# A minibinder against a bacterial DUF2283 domain-containing protein

Target sequence: MIYDHEANIICLEVAKGKIHNAKEFGNFIIHISKAGKPILIEILDGSKFIGQMDKVKKIKKFSEEIATAS

Starting binder sequence: SREAELRQARKEARQFAKRFQNLAMMLARGDEDMVDAFANMVDQAMGVLRRLGRGDYAARLNEIKRAVQRGRMSILEAARRAHEALSEVLQ

Modelled complex:
């Protein structure tokens, strides 16, 4: 996990792989592989979540649901 | 208000500057063809630049987008240039 304080974005690399597309849901930008697997998650306004980073497992599960919703 | 609109547009420009930097980092680690996704991201950033009164930089981003769509520039190089353009506006 990398937090960019200037842009206020959290960057979470949640898997290895090539990115093919991105889906946006609220503050979340989820970069997905061709197969639909999340690779990188960017969270805009990330300071709202910085005290909750022990919830990474929940963020990954949520991103998988968003990646398959369309 | 005008002041609130500009503050929001600058915030969004900072977010896009970082997003293009992240994209370049991901692409430097491996190839991927995502021309349509990149073009959509550039279109959104162009809108933000127009809201800042920087149509000149929006035109620069449009040229970068077209170069990628025509196969004349890699998405990696384009993302780096888009990051640079937004960074110049934010100085």
């Amino acid at each position: 996990m990398i937090y960019d304080h200037e842009a206020n974005i959290i960057c979470l690399e949640v898997a290895k792989g090539k990115i093919h597309n991105a889906k946006e849901f609220g503050n979340f930008i989820i970069h997905i592989s061709k197969a639909g697997k999340p690779i990188l998650i960017e969270i805009l306004d990330g300071s709202k979540f910085i005290g909750q980073m022990d919830k990474v497992k929940k963020i990954k599960k949520f991103s998988e649901e968003i990646a398959t919703a369309s | 208000s005008r002041e609130a609109e500009l503050r929001q547009a600058r915030k969004e420009a900072r977010q896009f500057a970082k997003r293009f930097q992240n994209l370049a980092m991901m692409l430097a680690r491996g190839d991927e063809d995502m021309v349509d996704a990149f073009a959509n991201m550039v279109d959104q950033a162009m809108g933000v630049l127009r809201r800042l009164g920087r149509g000149d930089y929006a035109a620069r981003l449009n040229e970068i987008k077209r170069a990628v769509q025509r196969g004349r520039m890699s998405i990696l190089e384009a993302a780096r240039r888009a990051h640079e353009a937004l960074s110049e506006v934010l100085q």

The site on this DUF2283 protein consisted mostly of strands, with hydrophobic residues such as Ile9, Ile29 and Leu40 set among acidic ones such as Glu13, Glu24 and Glu42. The binder met it with helix 1 and the following loop, which lay near the target's Lys18 to Ala22. All structures and outcomes here were computed, not measured. Each mutant was made from the best design so far, the incumbent, and compared with it.

## The loop after helix 1

After Met34Gly/Ala37Pro, predicted binding improved greatly. Met34 had rested against the target's Ile19 and His20, whereas Gly34 only grazed His20 and Asn21. Pro37 kept alanine's light contact with target Asn21 and added one with Ala22. Glycine permits unusual backbone angles and proline restricts them, so the pair may have improved the loop's shape, though neither could be credited alone. This mutant became the incumbent.

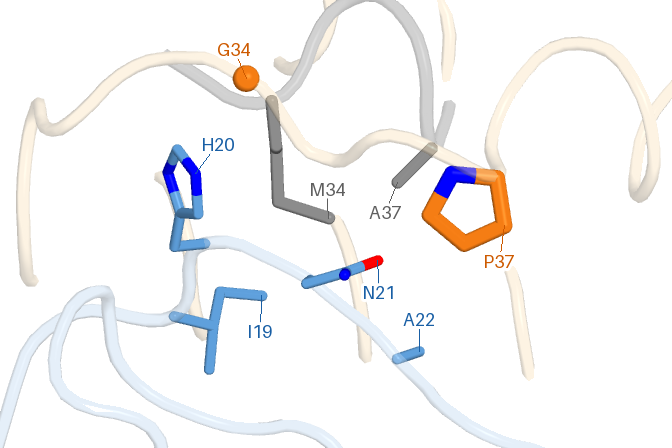
Met34Gly/Ala37Pro beside target Ile19 to Ala22, with old side chains gray, new ones orange and target residues blue. Throughout, dashed lines are the polar contacts of just the one model drawn; some don't hold up in repeat predictions, and the text doesn't count them.

Asp33Glu/Pro37Arg was computed to be negative for binding. Glu33 brushed target His20, where aspartate had made no lasting contact, and Arg37 lay against target Ala22 and formed a salt bridge with Glu24. Contacts also appeared elsewhere, but binder Arg29 lost its bridge to target Glu13 and binder Met26 left target Leu40, which may have outweighed the gains.

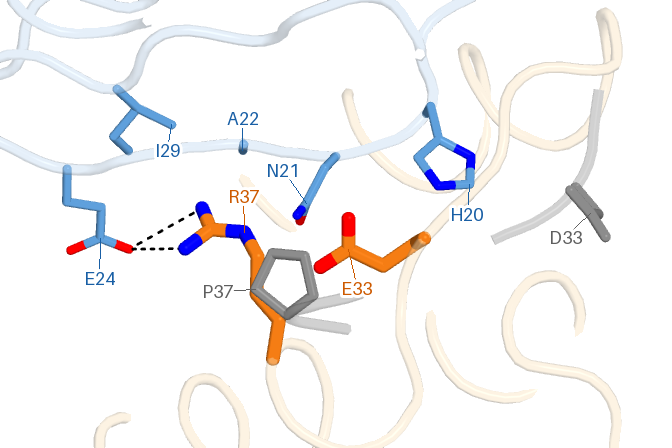
Asp33Glu/Pro37Arg near target His20, Asn21, Ala22 and Glu24.

## Helix 1 and its junction with the loop

Modelling suggested that Leu23Arg/Asp33Glu loosened binding sharply. Leu23 had lightly touched target Ile19, and the mutant could not be placed reliably on the target. A charge may have been unwelcome beside that hydrophobic residue, but the loop edit could equally have been responsible.

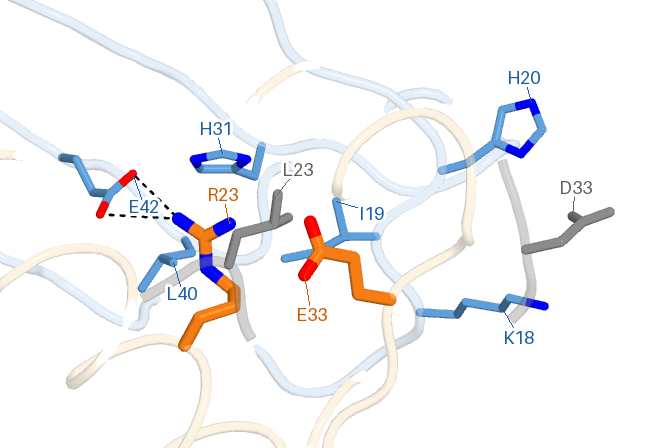
Leu23Arg/Asp33Glu with target Ile19, His20, His31, Leu40 and Glu42.

Arg29Ala/Glu32Leu left predicted affinity far lower than before, with no dependable binding arrangement. Binder Arg29 had paired with target Glu13, and binder Glu32 had lain against target Lys18. Both edits removed a charge that complemented its neighbour, a plausible shared cause.

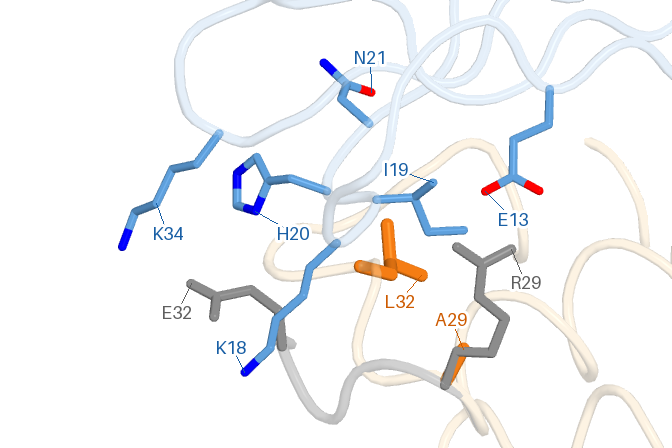
Arg29Ala/Glu32Leu, laid onto the earlier design's pose, near target Glu13 and Lys18.

Once Arg19Lys was introduced, the design was expected to bind much more weakly, and its position became uncertain. Arg19 had formed a salt bridge with target Glu24 while lying against Ile29. Lysine kept the charge, which suggested that arginine's reach and flat, hydrogen-bonding guanidinium group also mattered.

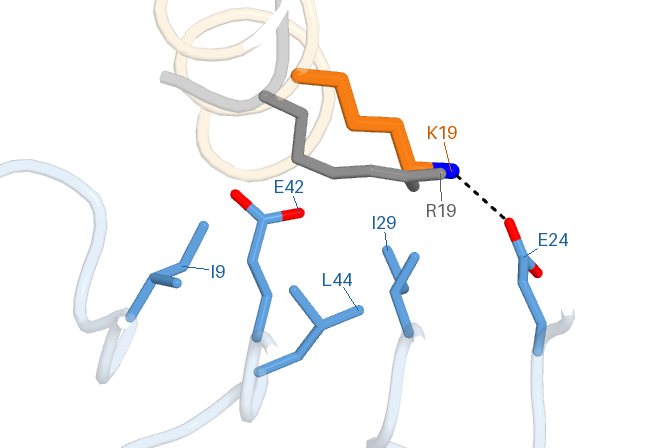
Arg19Lys among target Ile9, Glu24, Ile29 and Glu42.

For Leu23Pro, the prediction was a large loss relative to the incumbent, without a well-defined complex. Leucine's contact with target Ile19 had been slight. The likelier cause was distortion of helix 1, since proline lacks the amide hydrogen needed for helical hydrogen bonding.

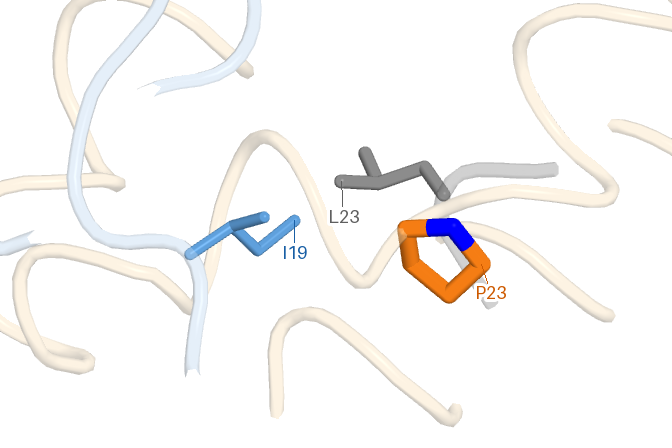
Leu23Pro, laid onto the earlier design's pose, beside target Ile19.

With Arg19Tyr/Arg29Ser, modelled binding deteriorated greatly and no trustworthy placement emerged. The arginines had bridged to target Glu24 and Glu13, respectively. Tyrosine and serine can donate hydrogen bonds, but neither offers a positive charge to these acids.

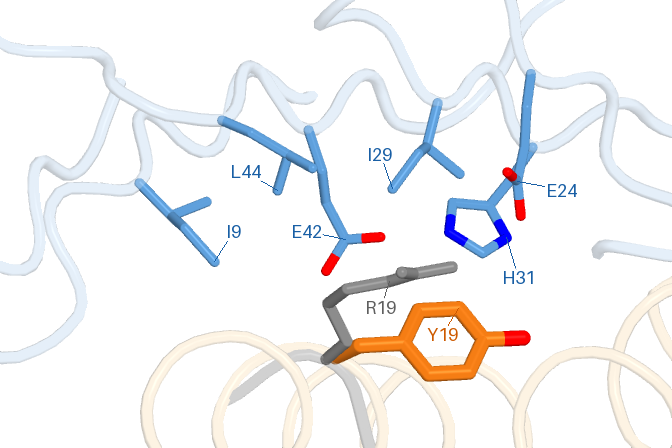
Arg19Tyr, laid onto the earlier design's pose, near target Glu24, Ile29 and Glu42.

Leu27Pro/Asp33Glu came out strongly negative for computed binding, leaving the docking unresolved. Leu27 had leaned on target Ile19. Proline could have disturbed both that contact and the end of helix 1, although its effect was not separated from that of Asp33Glu.

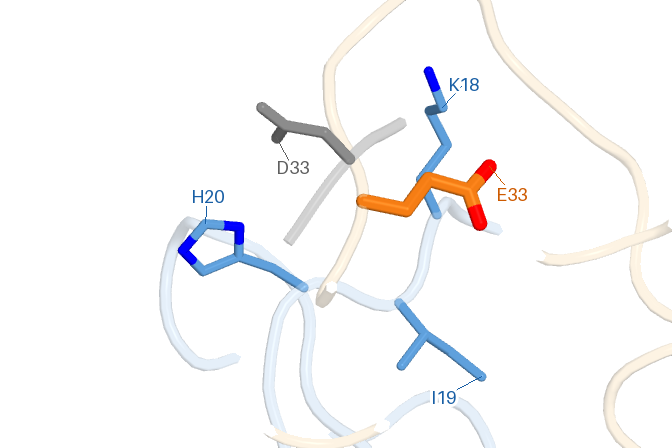
Asp33Glu near target Lys18, Ile19 and His20.

## Polar contacts along the helix and loop

The prediction for Arg14Tyr was much looser binding, with no settled orientation. Arg14 had hydrogen-bonded to the backbone of target Glu6. A rigid, neutral ring may have been unable to reproduce that bond or complement the nearby acid.

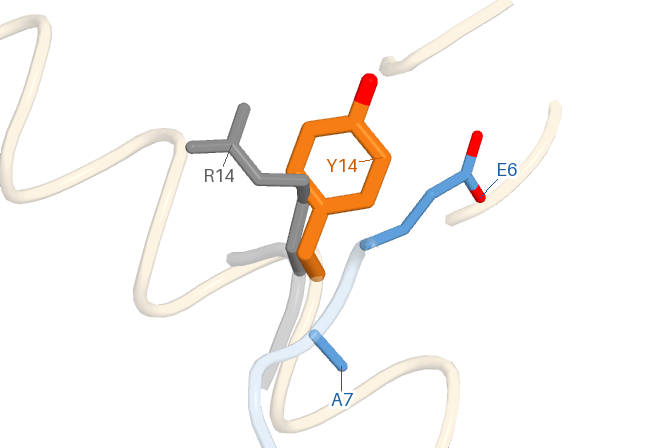
Arg14Tyr beside target Glu6 and Ala7.

Arg19Phe/Asp31Gln left modelled affinity far below the incumbent's, and the complex was poorly defined. Binder Arg19 had paired with target Glu24, and binder Asp31 with target Lys18. Phenylalanine might suit the target's hydrophobic Ile29, but neither new residue could form a salt bridge.

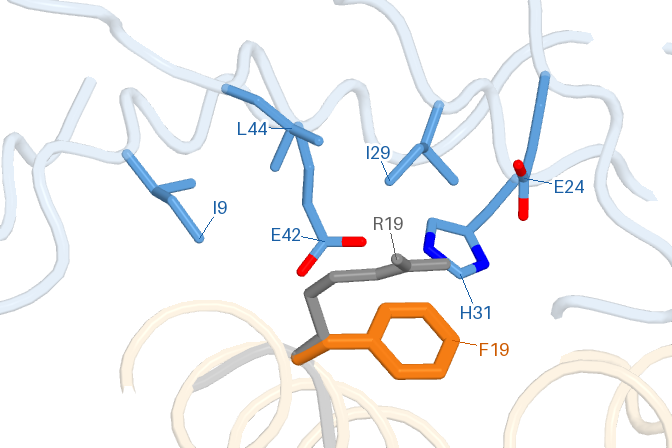
Arg19Phe, laid onto the earlier design's pose, near target Glu24, Ile29 and Glu42.

With Gly34Ser/Pro37Leu in place, the design became a much weaker binder in the prediction and lacked a reliable fit. The old residues had only skimmed the target's His20 to Ala22. Such light contacts explained little, so an altered loop conformation seemed more likely.

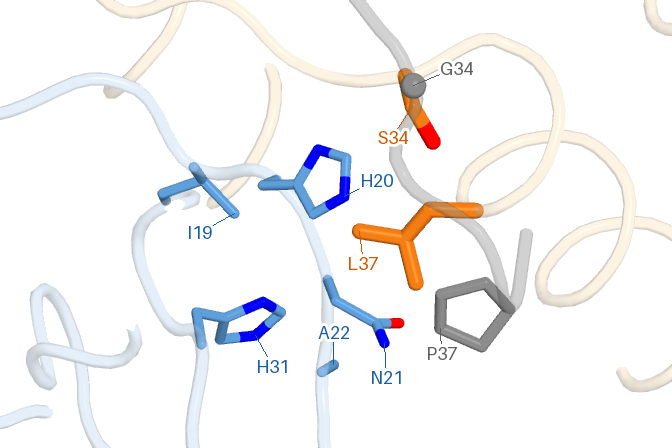
Gly34Ser/Pro37Leu beside target Ile19 to Ala22.

For Lys11Tyr/Gln15Asn, the computed result was a large loss, with placement in doubt. Both original residues had engaged target Asp45, Lys11 by a salt bridge and Gln15 by a hydrogen bond, and Gln15 also touched target Ile9. Tyrosine removed the charge, while the shorter asparagine may have fallen short of its partners.

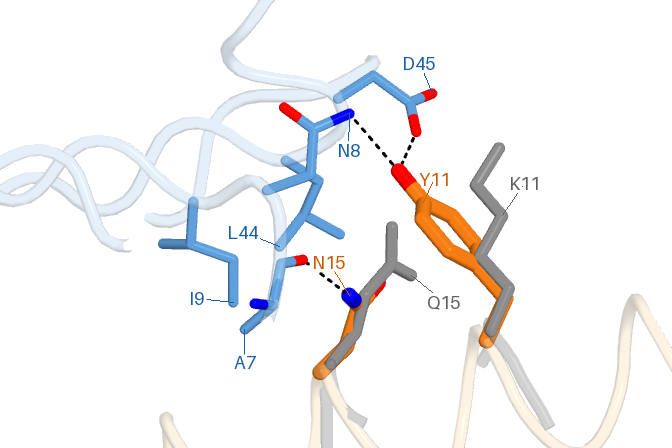
Lys11Tyr/Gln15Asn near target Ile9, Leu44 and Asp45.

Following Asp31Leu/Pro37Ala, predicted binding worsened markedly and no clear complex formed. Leucine could not replace Asp31's salt bridge to target Lys18, and alanine gave up the proline ring beside target Asn21 and Ala22. Either change could have unsettled the loop.

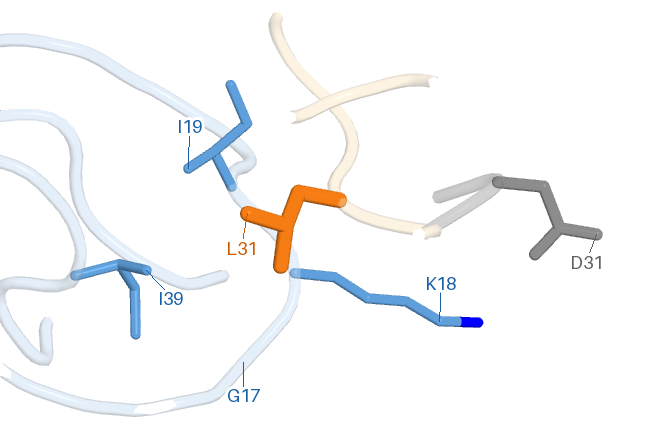
Asp31Leu, laid onto the earlier design's pose, near target Gly17, Lys18 and Ile19.

## Loop side chains and the helix near Asp45

Glu32Gln was calculated to be strongly negative for binding. Glu32 had lain against target Lys18, whereas Gln32 kept no consistent contact. Because the two side chains are nearly the same size, the negative charge probably helped here, even without a defined salt bridge.

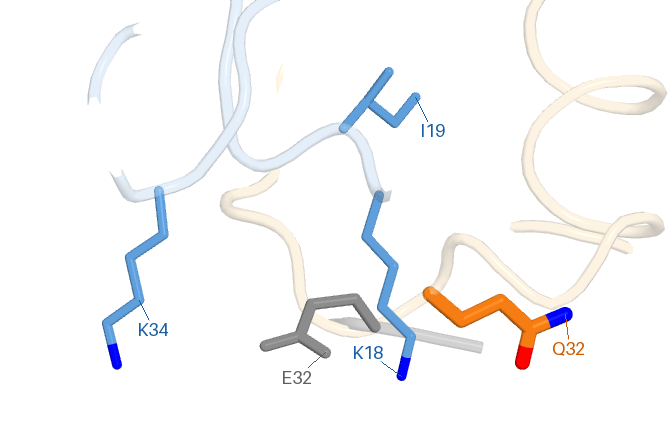
Glu32Gln near target Lys18, Ile19 and Lys34.

The model indicated that Arg14Ala/Pro37Val loosened binding greatly, leaving no credible arrangement. Alanine could not supply Arg14's hydrogen bond to the backbone of target Glu6. Valine lacked proline's backbone constraint near target Asn21 and Ala22, so both ends of the interface may have suffered.

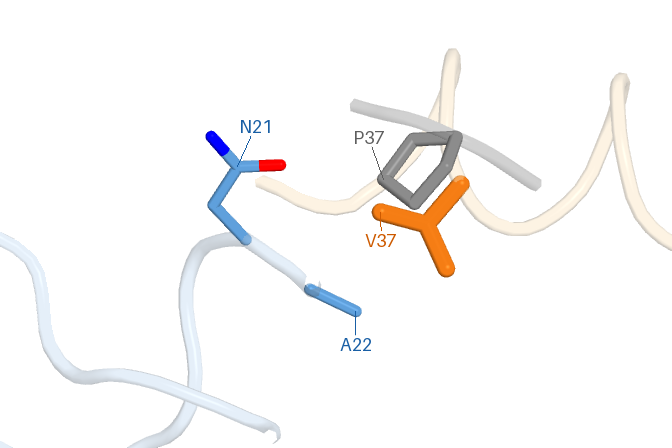
Pro37Val, laid onto the earlier design's pose, beside target Asn21 and Ala22.

Lys11Arg/Gln15Arg left expected affinity much lower, and the binder's location was uncertain. Additional positive charge might seem suited to target Asp45, which Lys11 and Gln15 had shared. However, the bulkier arginines may have crowded or repelled each other, or fitted poorly against target Ile9.

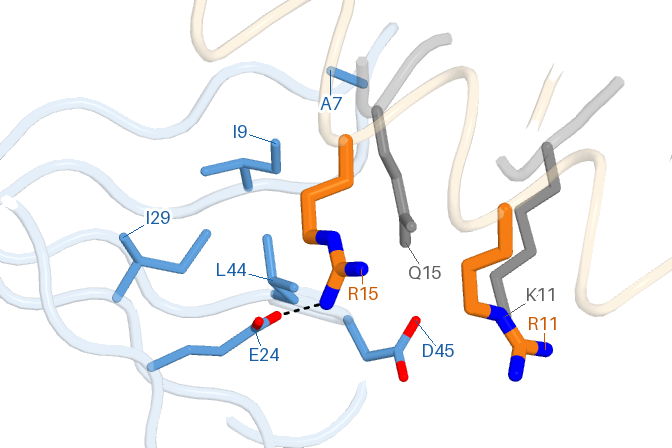
Lys11Arg/Gln15Arg near target Ile9, Leu44 and Asp45.

## The middle of the loop

Once Asp33Glu was introduced alone, the design was predicted to bind far more weakly, with no secure placement. Asp33 had no persistent target partner, so contacts did not explain this. The edit could therefore have accounted for the losses seen alongside Leu23Arg and Leu27Pro. Its cost evidently depended on context, since it had fared less badly with Pro37Arg.

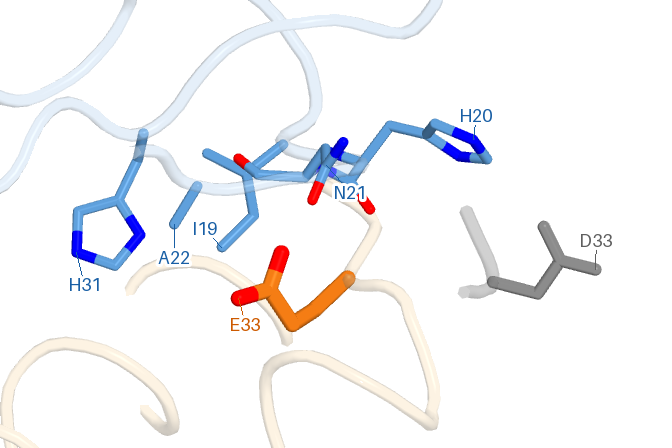
Asp33Glu, laid onto the earlier design's pose, near target Ile19 to Ala22 and His31.

For Val35Phe, the predicted result was a large gain over the incumbent. Val35 had touched target Ile19 and made a backbone hydrogen bond with His20. Phe35 spread across target Ile19, His20, Asn21, Ala22 and His31, and binder Asp36 now hydrogen-bonded to His20, including backbone to backbone. Binder Leu27 lost contact with target Ile19, and binder Asn22 stopped packing against target Glu42 but kept its hydrogen bond. The aromatic ring probably filled space that valine had left open, and the edit was kept.

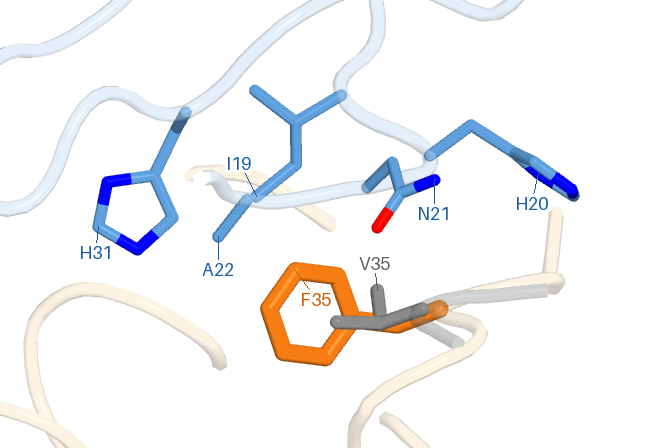
Val35Phe among target Ile19, His20, Asn21, Ala22 and His31.

## What the target wants

The best design combined Met34Gly/Val35Phe/Ala37Pro. It had a confidently modelled interface and far better predicted binding than the starting design.

Final binder sequence: SREAELRQARKEARQFAKRFQNLAMMLARGDEDGFDPFANMVDQAMGVLRRLGRGDYAARLNEIKRAVQRGRMSILEAARRAHEALSEVLQ

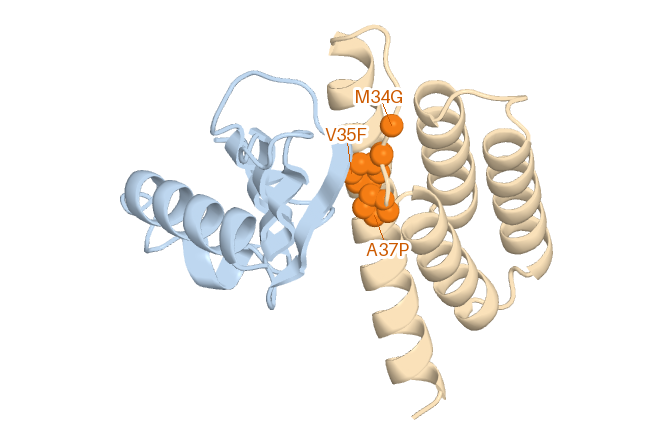
The final complex, with the target pale blue, the binder pale orange and side chains that differ from the start as orange spheres.

Along helix 1, the predictions favored long polar side chains matched to the target's acids: Lys11 and Gln15 for Asp45, Arg14 for Glu6, Arg19 for Glu24 and Glu42, and Arg29 for Glu13. Binder Lys18 (to target Asp4), Asn22 (to Glu42) and Met26 (to Ile19 and Leu40) also made contacts but were never varied.

In the loop, they favored a large aromatic residue at position 35, supported by Gly34, Pro37 and Asp36's hydrogen bonds to target His20. Acidic residues at 31 and 32 appeared to suit target Lys18, although only Asp31 contacted it in the final model.

The predictions argued against proline within helix 1, removal of complementary charges, and replacement of Gly34 or Pro37, though much of that evidence came from paired edits. Even conservative swaps needed caution, as Arg19Lys, Glu32Gln and Asp33Glu each caused a large predicted loss on its own.